# Mutating an antibody Fv against glutaredoxin

The target was glutaredoxin from an Acidobacteriota bacterium.

Target sequence: MSSELKQQVEDLIVNNPVHVFMKGTPEWPQCGFSKATCDALRSIDVQFTATNVLEDLDDYRATLLDVAAWPTIPQVFIGGDFVGGCDIVLEMLRNGELEEKIGALTEE

Starting Fv, numbered sequentially along each chain: VH: EVQLQESGPSLVKPSQTLSLTCSVTGDSITDSIWSWIRKFPGNKLEYMGYIDDDGYTFYHPSLKSRISITRDTSKNQYYLQLNSVTTEDTATYYCARRGDDYWGQGTSVTVSS VL: DIVLTQSPATLSVTPGDSVSLSCRASQSVSTILHWYQQKSHESPRLLIKYADELDSGIPSRFSGSGSGTDFTLSINSVETEDFGMYFCQQSRGPIPTFGGGTKLEIK

Modelled complex:
């Protein structure tokens, strides 16, 4: 894990209101978990940015494990906070917490 | 229909390596996250670790120094290896697909001299 | 690890009674808490996912509630097939953990 990549990851998290580290891109997701995560965000019309971790998978995994203590991809950050991976985001959509977390961004 | 089946020895000597196989039918192991879970005498359950859709593994911290989960995608199987076993590793071992109700039937393993 | 504490350890009831089983988490797990039943010589069976969502094919006498750190599994009018072990499991953390279990037994 390079200190340069960690800084880049931290900057992406801080500078983007909703950011997704995923396998592939939102237009061309490369795994079902990443696709489902994008679909959940789109279902409530959320604008989000994304990083395709496949470009340097081993280093991104190590960095994200250090930053978020989460071993799997995708990973969603909202307002600088780690929210979860695919299954957690889908549950947050079902229980209303996803919309609540997104709504809190506009109050700031 | 997804089905999981554990196989391996029922008796292992202390200090040796426990090796188990999970055979999966009805789904590709490259499409989900696959787990090993064990149940001790006295009904305590422990989530040992998992292997994800691209082969990445994550382990319970207490087991990290001696556990290995691997897979063979051509056989649609994944494996548990637990090194340096003691009698405290005596348990029923389950393979399971993470996040739902697909579990193997379980295999009983006794660690005894 | 997120520790799940189940109470009571054993619950002795007569068929027809209604009961509640408790699961408490050492830190918030939001609604990412699941309930399993395990009968003798069987694999665990998922009953409730995400605190309150009944899994497919599970009888409506089972229900779940709670969020954060306190969760309840309720069985309305216990039937003879309901006796066995009940475990809660959280998957909010990177390694899921299980509670110690509640044994539901005939009085």

Every structure and binding outcome here came from prediction, not measurement.

## The heavy-chain loops and CDR-L3

The first trial, heavy-chain Y56->W / light-chain R92->W, was predicted to be deleterious. In CDR-H2, W56 still lay against target R61 but left target P71, which heavy-chain Y50 picked up. In CDR-L3, W92 kept the packing on target I88 but lost arginine's hydrogen bond to the target V83 backbone. Either indole may have fitted poorly.

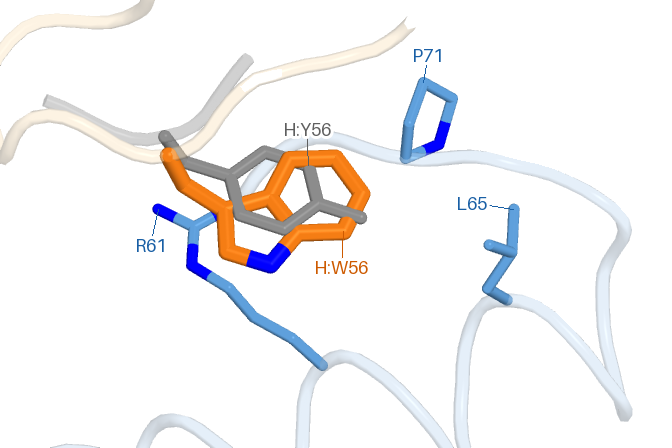
Heavy-chain Y56->W, old side chain gray and new orange, with target R61, L65 and P71 in blue. Here and below, any dashes link polar atoms that lie close in one sampled model; the text counts only contacts that most of the models share.

Heavy-chain D53->W / D54->Q was computed to be strongly unfavorable. Both aspartates had paired with target K23, with D53 also packing on target F33 and D54 pairing with target R61. The variant could not be placed reliably, plausibly because this basic patch had lost complementary charge.

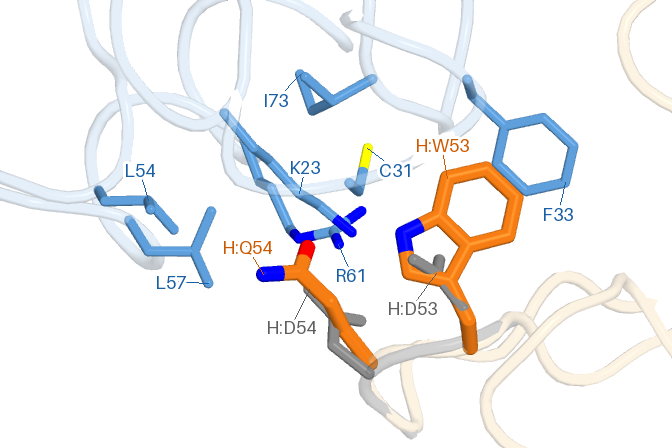
Heavy-chain D53->W / D54->Q laid onto the parent pose, near target K23, F33 and R61.

Heavy-chain I33->L / D52->E / light-chain G93->K came out unfavorable in the prediction. L33 stayed on target F33, E52 kept the salt bridge to target R61 and added packing on T72, and K93 only grazed target W70, as glycine had. These contacts did not explain the decline.

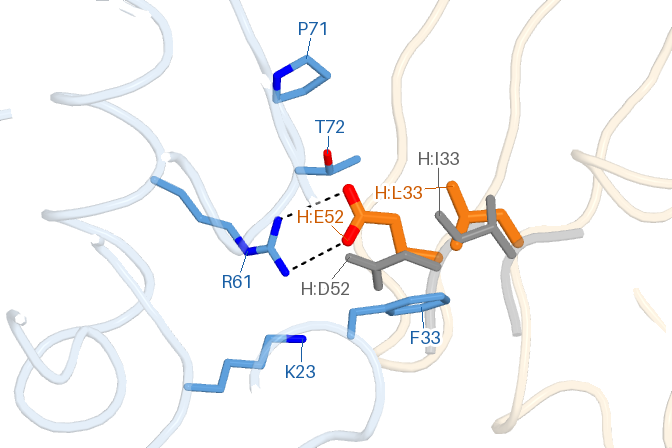
Heavy-chain I33->L / D52->E with target F33, R61 and T72.

For heavy-chain D52->P / light-chain S30->L / R92->Q, the prediction was strongly deleterious. The original side chains had made polar contacts with target R61, E97 and the V83 backbone, respectively. No dependable complex emerged, and the cost could not be assigned to one mutation.

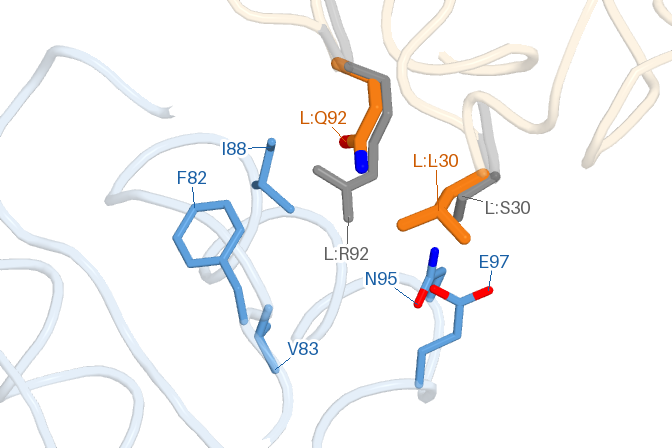
Light-chain S30->L / R92->Q laid onto the parent pose, near target V83, I88 and E97.

Heavy-chain Y56->M / light-chain G93->A / P94->L was also computed to be strongly unfavorable, leaving the binding mode uncertain. Y56 had packed on target R61 and P71, and P94 on target W70 and P71. Replacing a glycine-proline pair may also have reshaped CDR-L3.

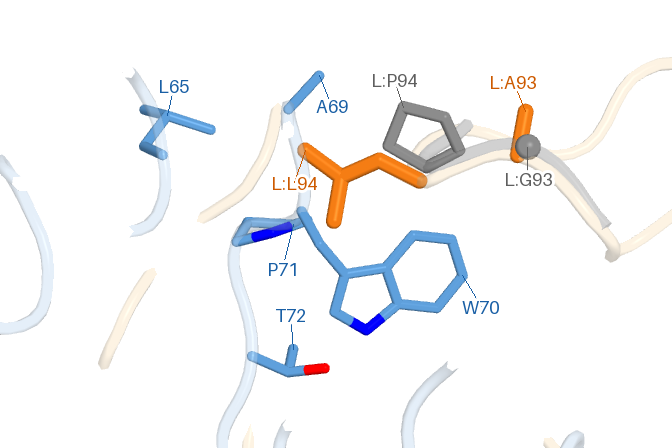
Light-chain G93->A / P94->L laid onto the parent pose, beside target W70 and P71.

Heavy-chain S32->K / F58->L was predicted to be markedly deleterious. Position 32 remained marginal to target F33, while L58 kept target P71 but lost L65. The reduced packing may have mattered, but so may the added positive charge.

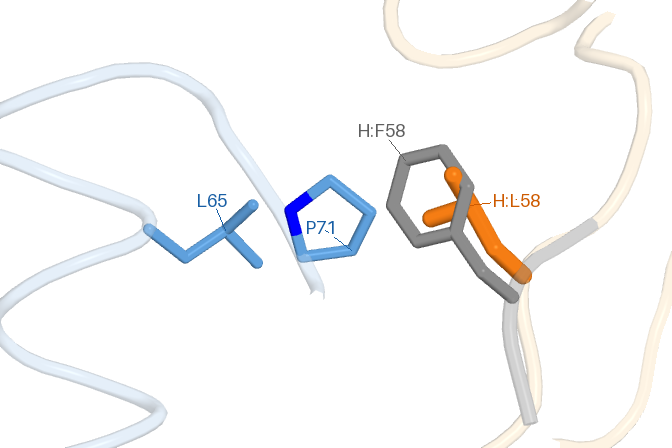
Heavy-chain F58->L with target L65 and P71.

A strongly unfavorable result was computed for heavy-chain S32->A / light-chain S91->T / R92->N. The serines had made only glancing contacts. N92 gave up target V83 and I88, and light-chain S30 and T31 lost their hydrogen bonds to target E91, N95 and E97, suggesting a disturbance that spread to CDR-L1.

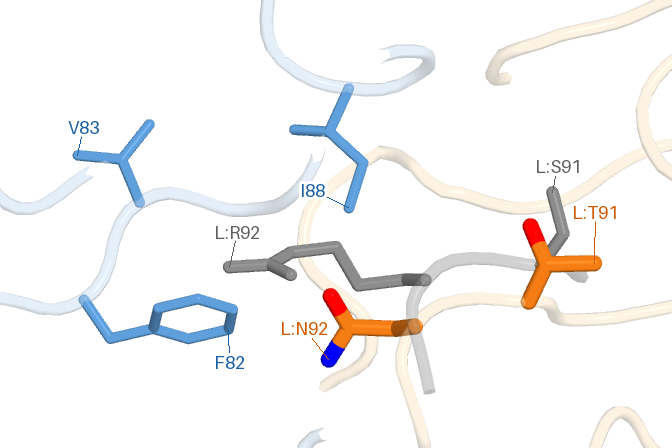
Light-chain S91->T / R92->N with target F82, V83 and I88.

## The charged residues of CDR-L2 and CDR-H2

Still on the starting design, heavy-chain R98->Y / light-chain E53->Q / G93->S was predicted to be beneficial. E53 had formed a salt bridge with target R94, but sat close to the like charge of target E91. Q53 hydrogen-bonded to E91 and packed on R94. Y98 newly brushed target D87, and position 93 stayed peripheral. Relief of repulsion was an attractive explanation, though it was not isolated. All three mutations entered the parent sequence.

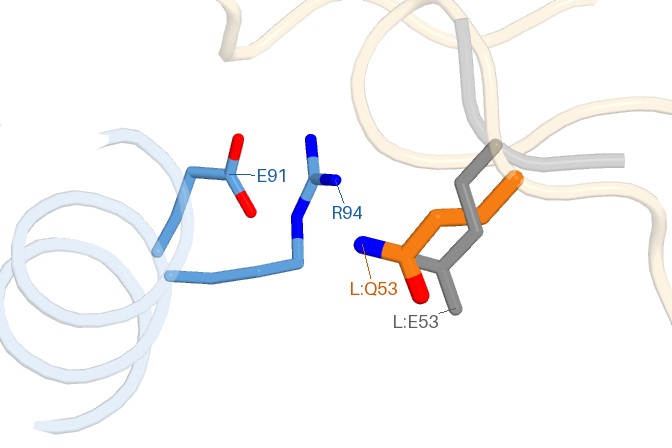
Light-chain E53->Q with target E91 and R94.

Heavy-chain D52->V / T57->A was computed to be favorable, and both were carried forward. V52 surrendered the salt bridge and only skimmed target R61 and T72, while position 57 had no stable contact before or after. Heavy-chain Y50 replaced Y56 against target P71. With heavy-chain D54 already pairing with target R61, D52 may have been dispensable, given the cost of desolvating a carboxylate.

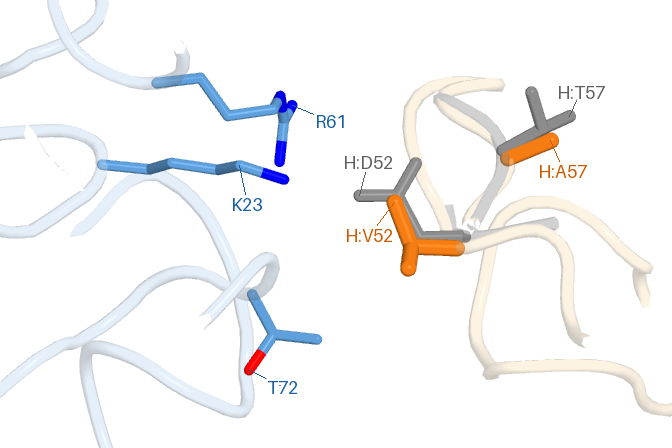
Heavy-chain D52->V / T57->A with target K23, R61 and T72.

## Around target P71 and the E91 helix

On this new parent sequence, heavy-chain I33->Y / F58->V / light-chain R92->I was predicted to be neutral and was not kept. Y33 reached target T72 as well as F33, and V58 held target P71, though heavy-chain Y50 let go of it. I92 lost the bond to target V83 and most of the I88 packing. Those contacts were either expendable or offset by the other changes.

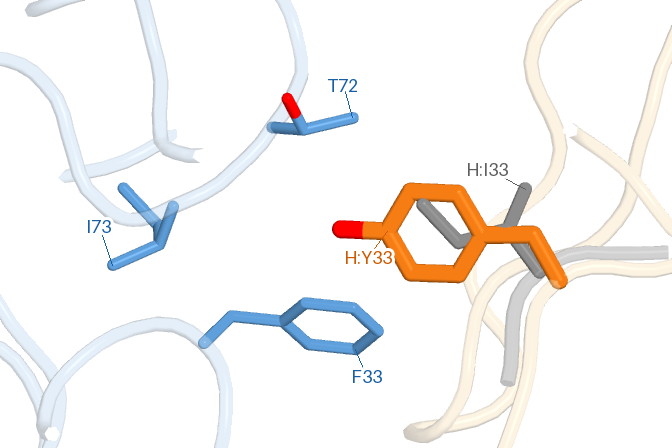
Heavy-chain I33->Y with target F33, T72 and I73.

Heavy-chain Y56->L / light-chain T31->N / S93->F was computed to be highly unfavorable. Y56 had rested on target R61, T31 had hydrogen-bonded to target E91 and N95, and S93 had grazed target W70. The variant's placement was too uncertain to show what survived.

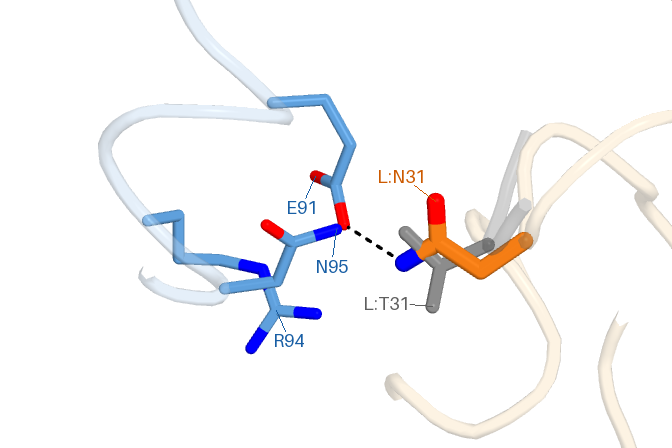
Light-chain T31->N with target E91, R94 and N95.

The prediction for heavy-chain Y50->M / light-chain I32->L / D52->Y was strongly deleterious. L32 added target I88 to its packing on E91, but M50 left target P71 and Y52 lost the salt bridge to target R94. The losses probably outweighed the extra packing.

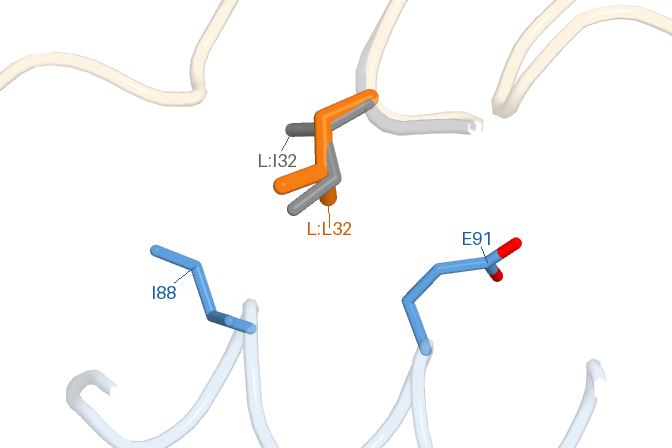
Light-chain I32->L with target I88 and E91.

Heavy-chain I33->V / light-chain D52->T / P94->S was likewise predicted to be strongly deleterious. V33 fell short of target F33, and S94 kept target W70 but not P71. Target R94 lost its salt bridge and its backbone hydrogen bond with light-chain Y50. Packing gained between heavy-chain F58 and target L65 apparently could not compensate.

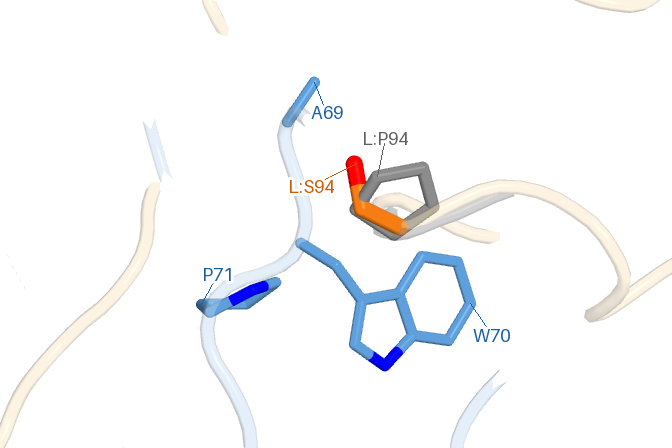
Light-chain P94->S with target A69, W70 and P71.

Heavy-chain F58->Q / light-chain S30->N / T31->R was computed to be very unfavorable and gave no trustworthy complex. F58 had covered target P71, while S30 and T31 had bonded to target E91, N95 and E97. Polarity at the first site or bulk at the second could have been responsible.

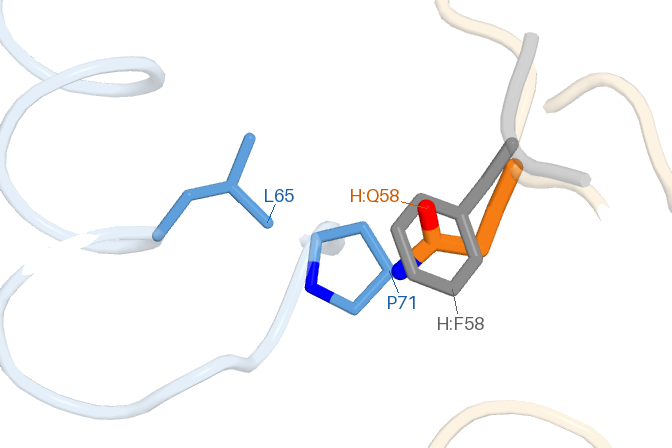
Heavy-chain F58->Q laid onto the parent pose, beside target L65 and P71.

## CDR-L3 and its neighbors

With heavy-chain F58->M / light-chain I32->Y / R92->W, the computed effect was again strongly unfavorable. The parent residues had packed on target P71, E91 and I88, respectively. The new aromatics may have crowded the target helix, but the model was too doubtful to say.

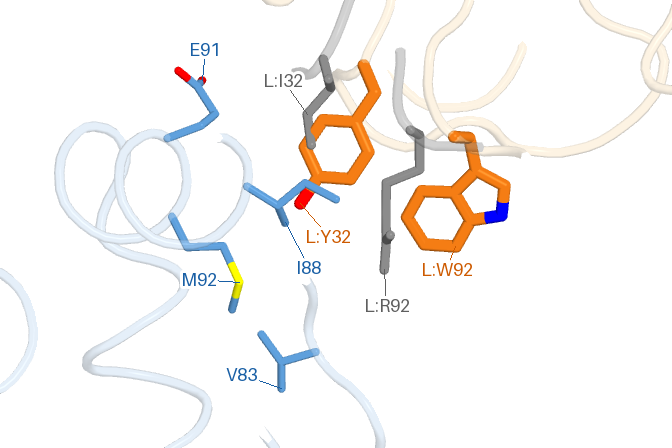
Light-chain I32->Y / R92->W with target V83, I88 and E91.

Heavy-chain D54->Y / light-chain S91->V / S93->Y was predicted to be severely deleterious. Y54 traded salt bridges with target K23 and R61 for packing on R61 and a hydrogen bond to the target P71 backbone. Its neighbors gained packing on target L65 and P71, but heavy-chain I33 and D53 left target F33, and D53 also lost target K23. The mutated light-chain positions stayed marginal, so disruption of the heavy-chain acidic pair seemed the likelier cause.

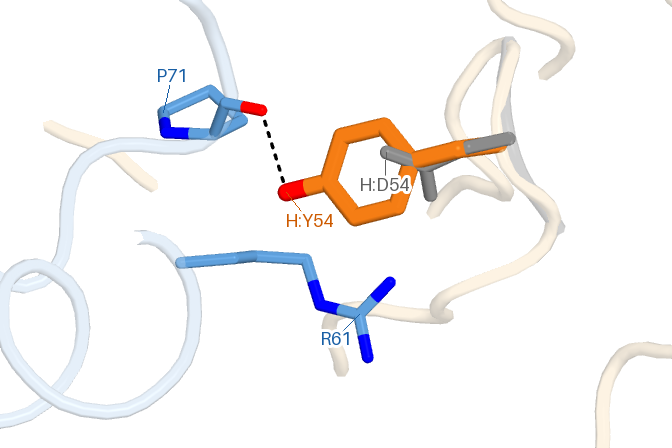
Heavy-chain D54->Y with target R61 and P71, the parent laid onto the variant's pose.

Heavy-chain I33->V / light-chain R92->F / P94->F was computed to be strongly unfavorable, with no well-defined binding mode. The parent residues had engaged target F33, V83, I88, W70 and P71. A shorter reach toward F33 or an overfilled CDR-L3 might account for it.

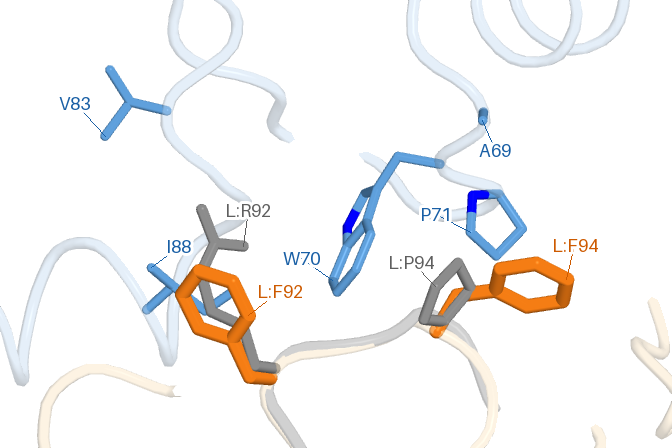
Light-chain R92->F / P94->F with target W70, P71, V83 and I88.

Heavy-chain F58->V / light-chain S91->T was predicted to be neutral, leaving the parent sequence unchanged. V58 kept target P71, and T91 just brushed target I88. Heavy-chain Y50 lost target P71 and light-chain S30 lost target N95, suggesting that neither contact was essential.

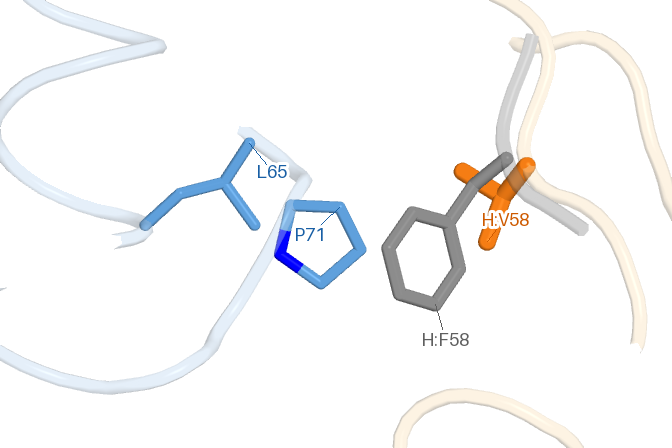
Heavy-chain F58->V with target L65 and P71.

## The whole interface

The best design, whose interface was predicted with confidence, carried heavy-chain D52->V / T57->A / R98->Y and light-chain E53->Q / G93->S.

Its sequence: VH: EVQLQESGPSLVKPSQTLSLTCSVTGDSITDSIWSWIRKFPGNKLEYMGYIVDDGYAFYHPSLKSRISITRDTSKNQYYLQLNSVTTEDTATYYCARYGDDYWGQGTSVTVSS VL: DIVLTQSPATLSVTPGDSVSLSCRASQSVSTILHWYQQKSHESPRLLIKYADQLDSGIPSRFSGSGSGTDFTLSINSVETEDFGMYFCQQSRSPIPTFGGGTKLEIK

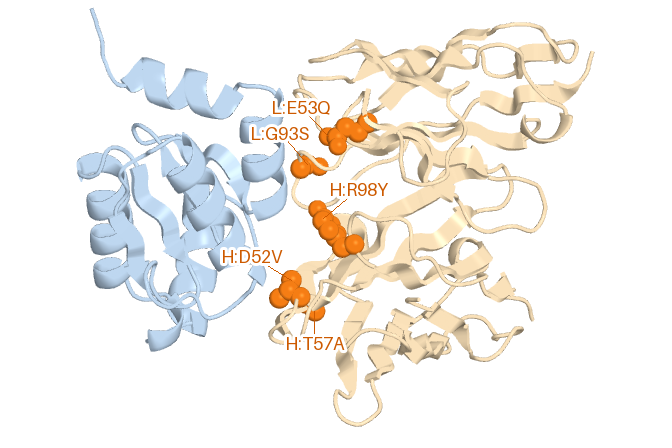
The final complex, target pale blue and binder pale orange, with side chains changed from the start as orange spheres.

Because mutations always came in groups, the preferences at single positions remained inferences. On the heavy chain, the predictions favored aspartates at 53 and 54 facing target K23 and R61, tyrosine at 56 on R61, and a hydrophobic residue at 33 long enough to reach target F33. Heavy-chain position 52 needed no charge, and 58 accepted phenylalanine or valine against target P71.

On the light chain, they favored small hydroxyl side chains at 30 and 31 for target E91, N95 and E97, with light-chain I32 and Y50 packing on E91. An acid at light-chain 52 suited target R94, and a neutral amide at 53 suited target E91. Light-chain P94 was best left against target W70 and P71, and light-chain R92 against target V83 and I88, although isoleucine was tolerated there in one combination. The predictions argued against replacing the retained salt-bridging aspartates, placing an acid beside target E91, or loading CDR-L3 with aromatics.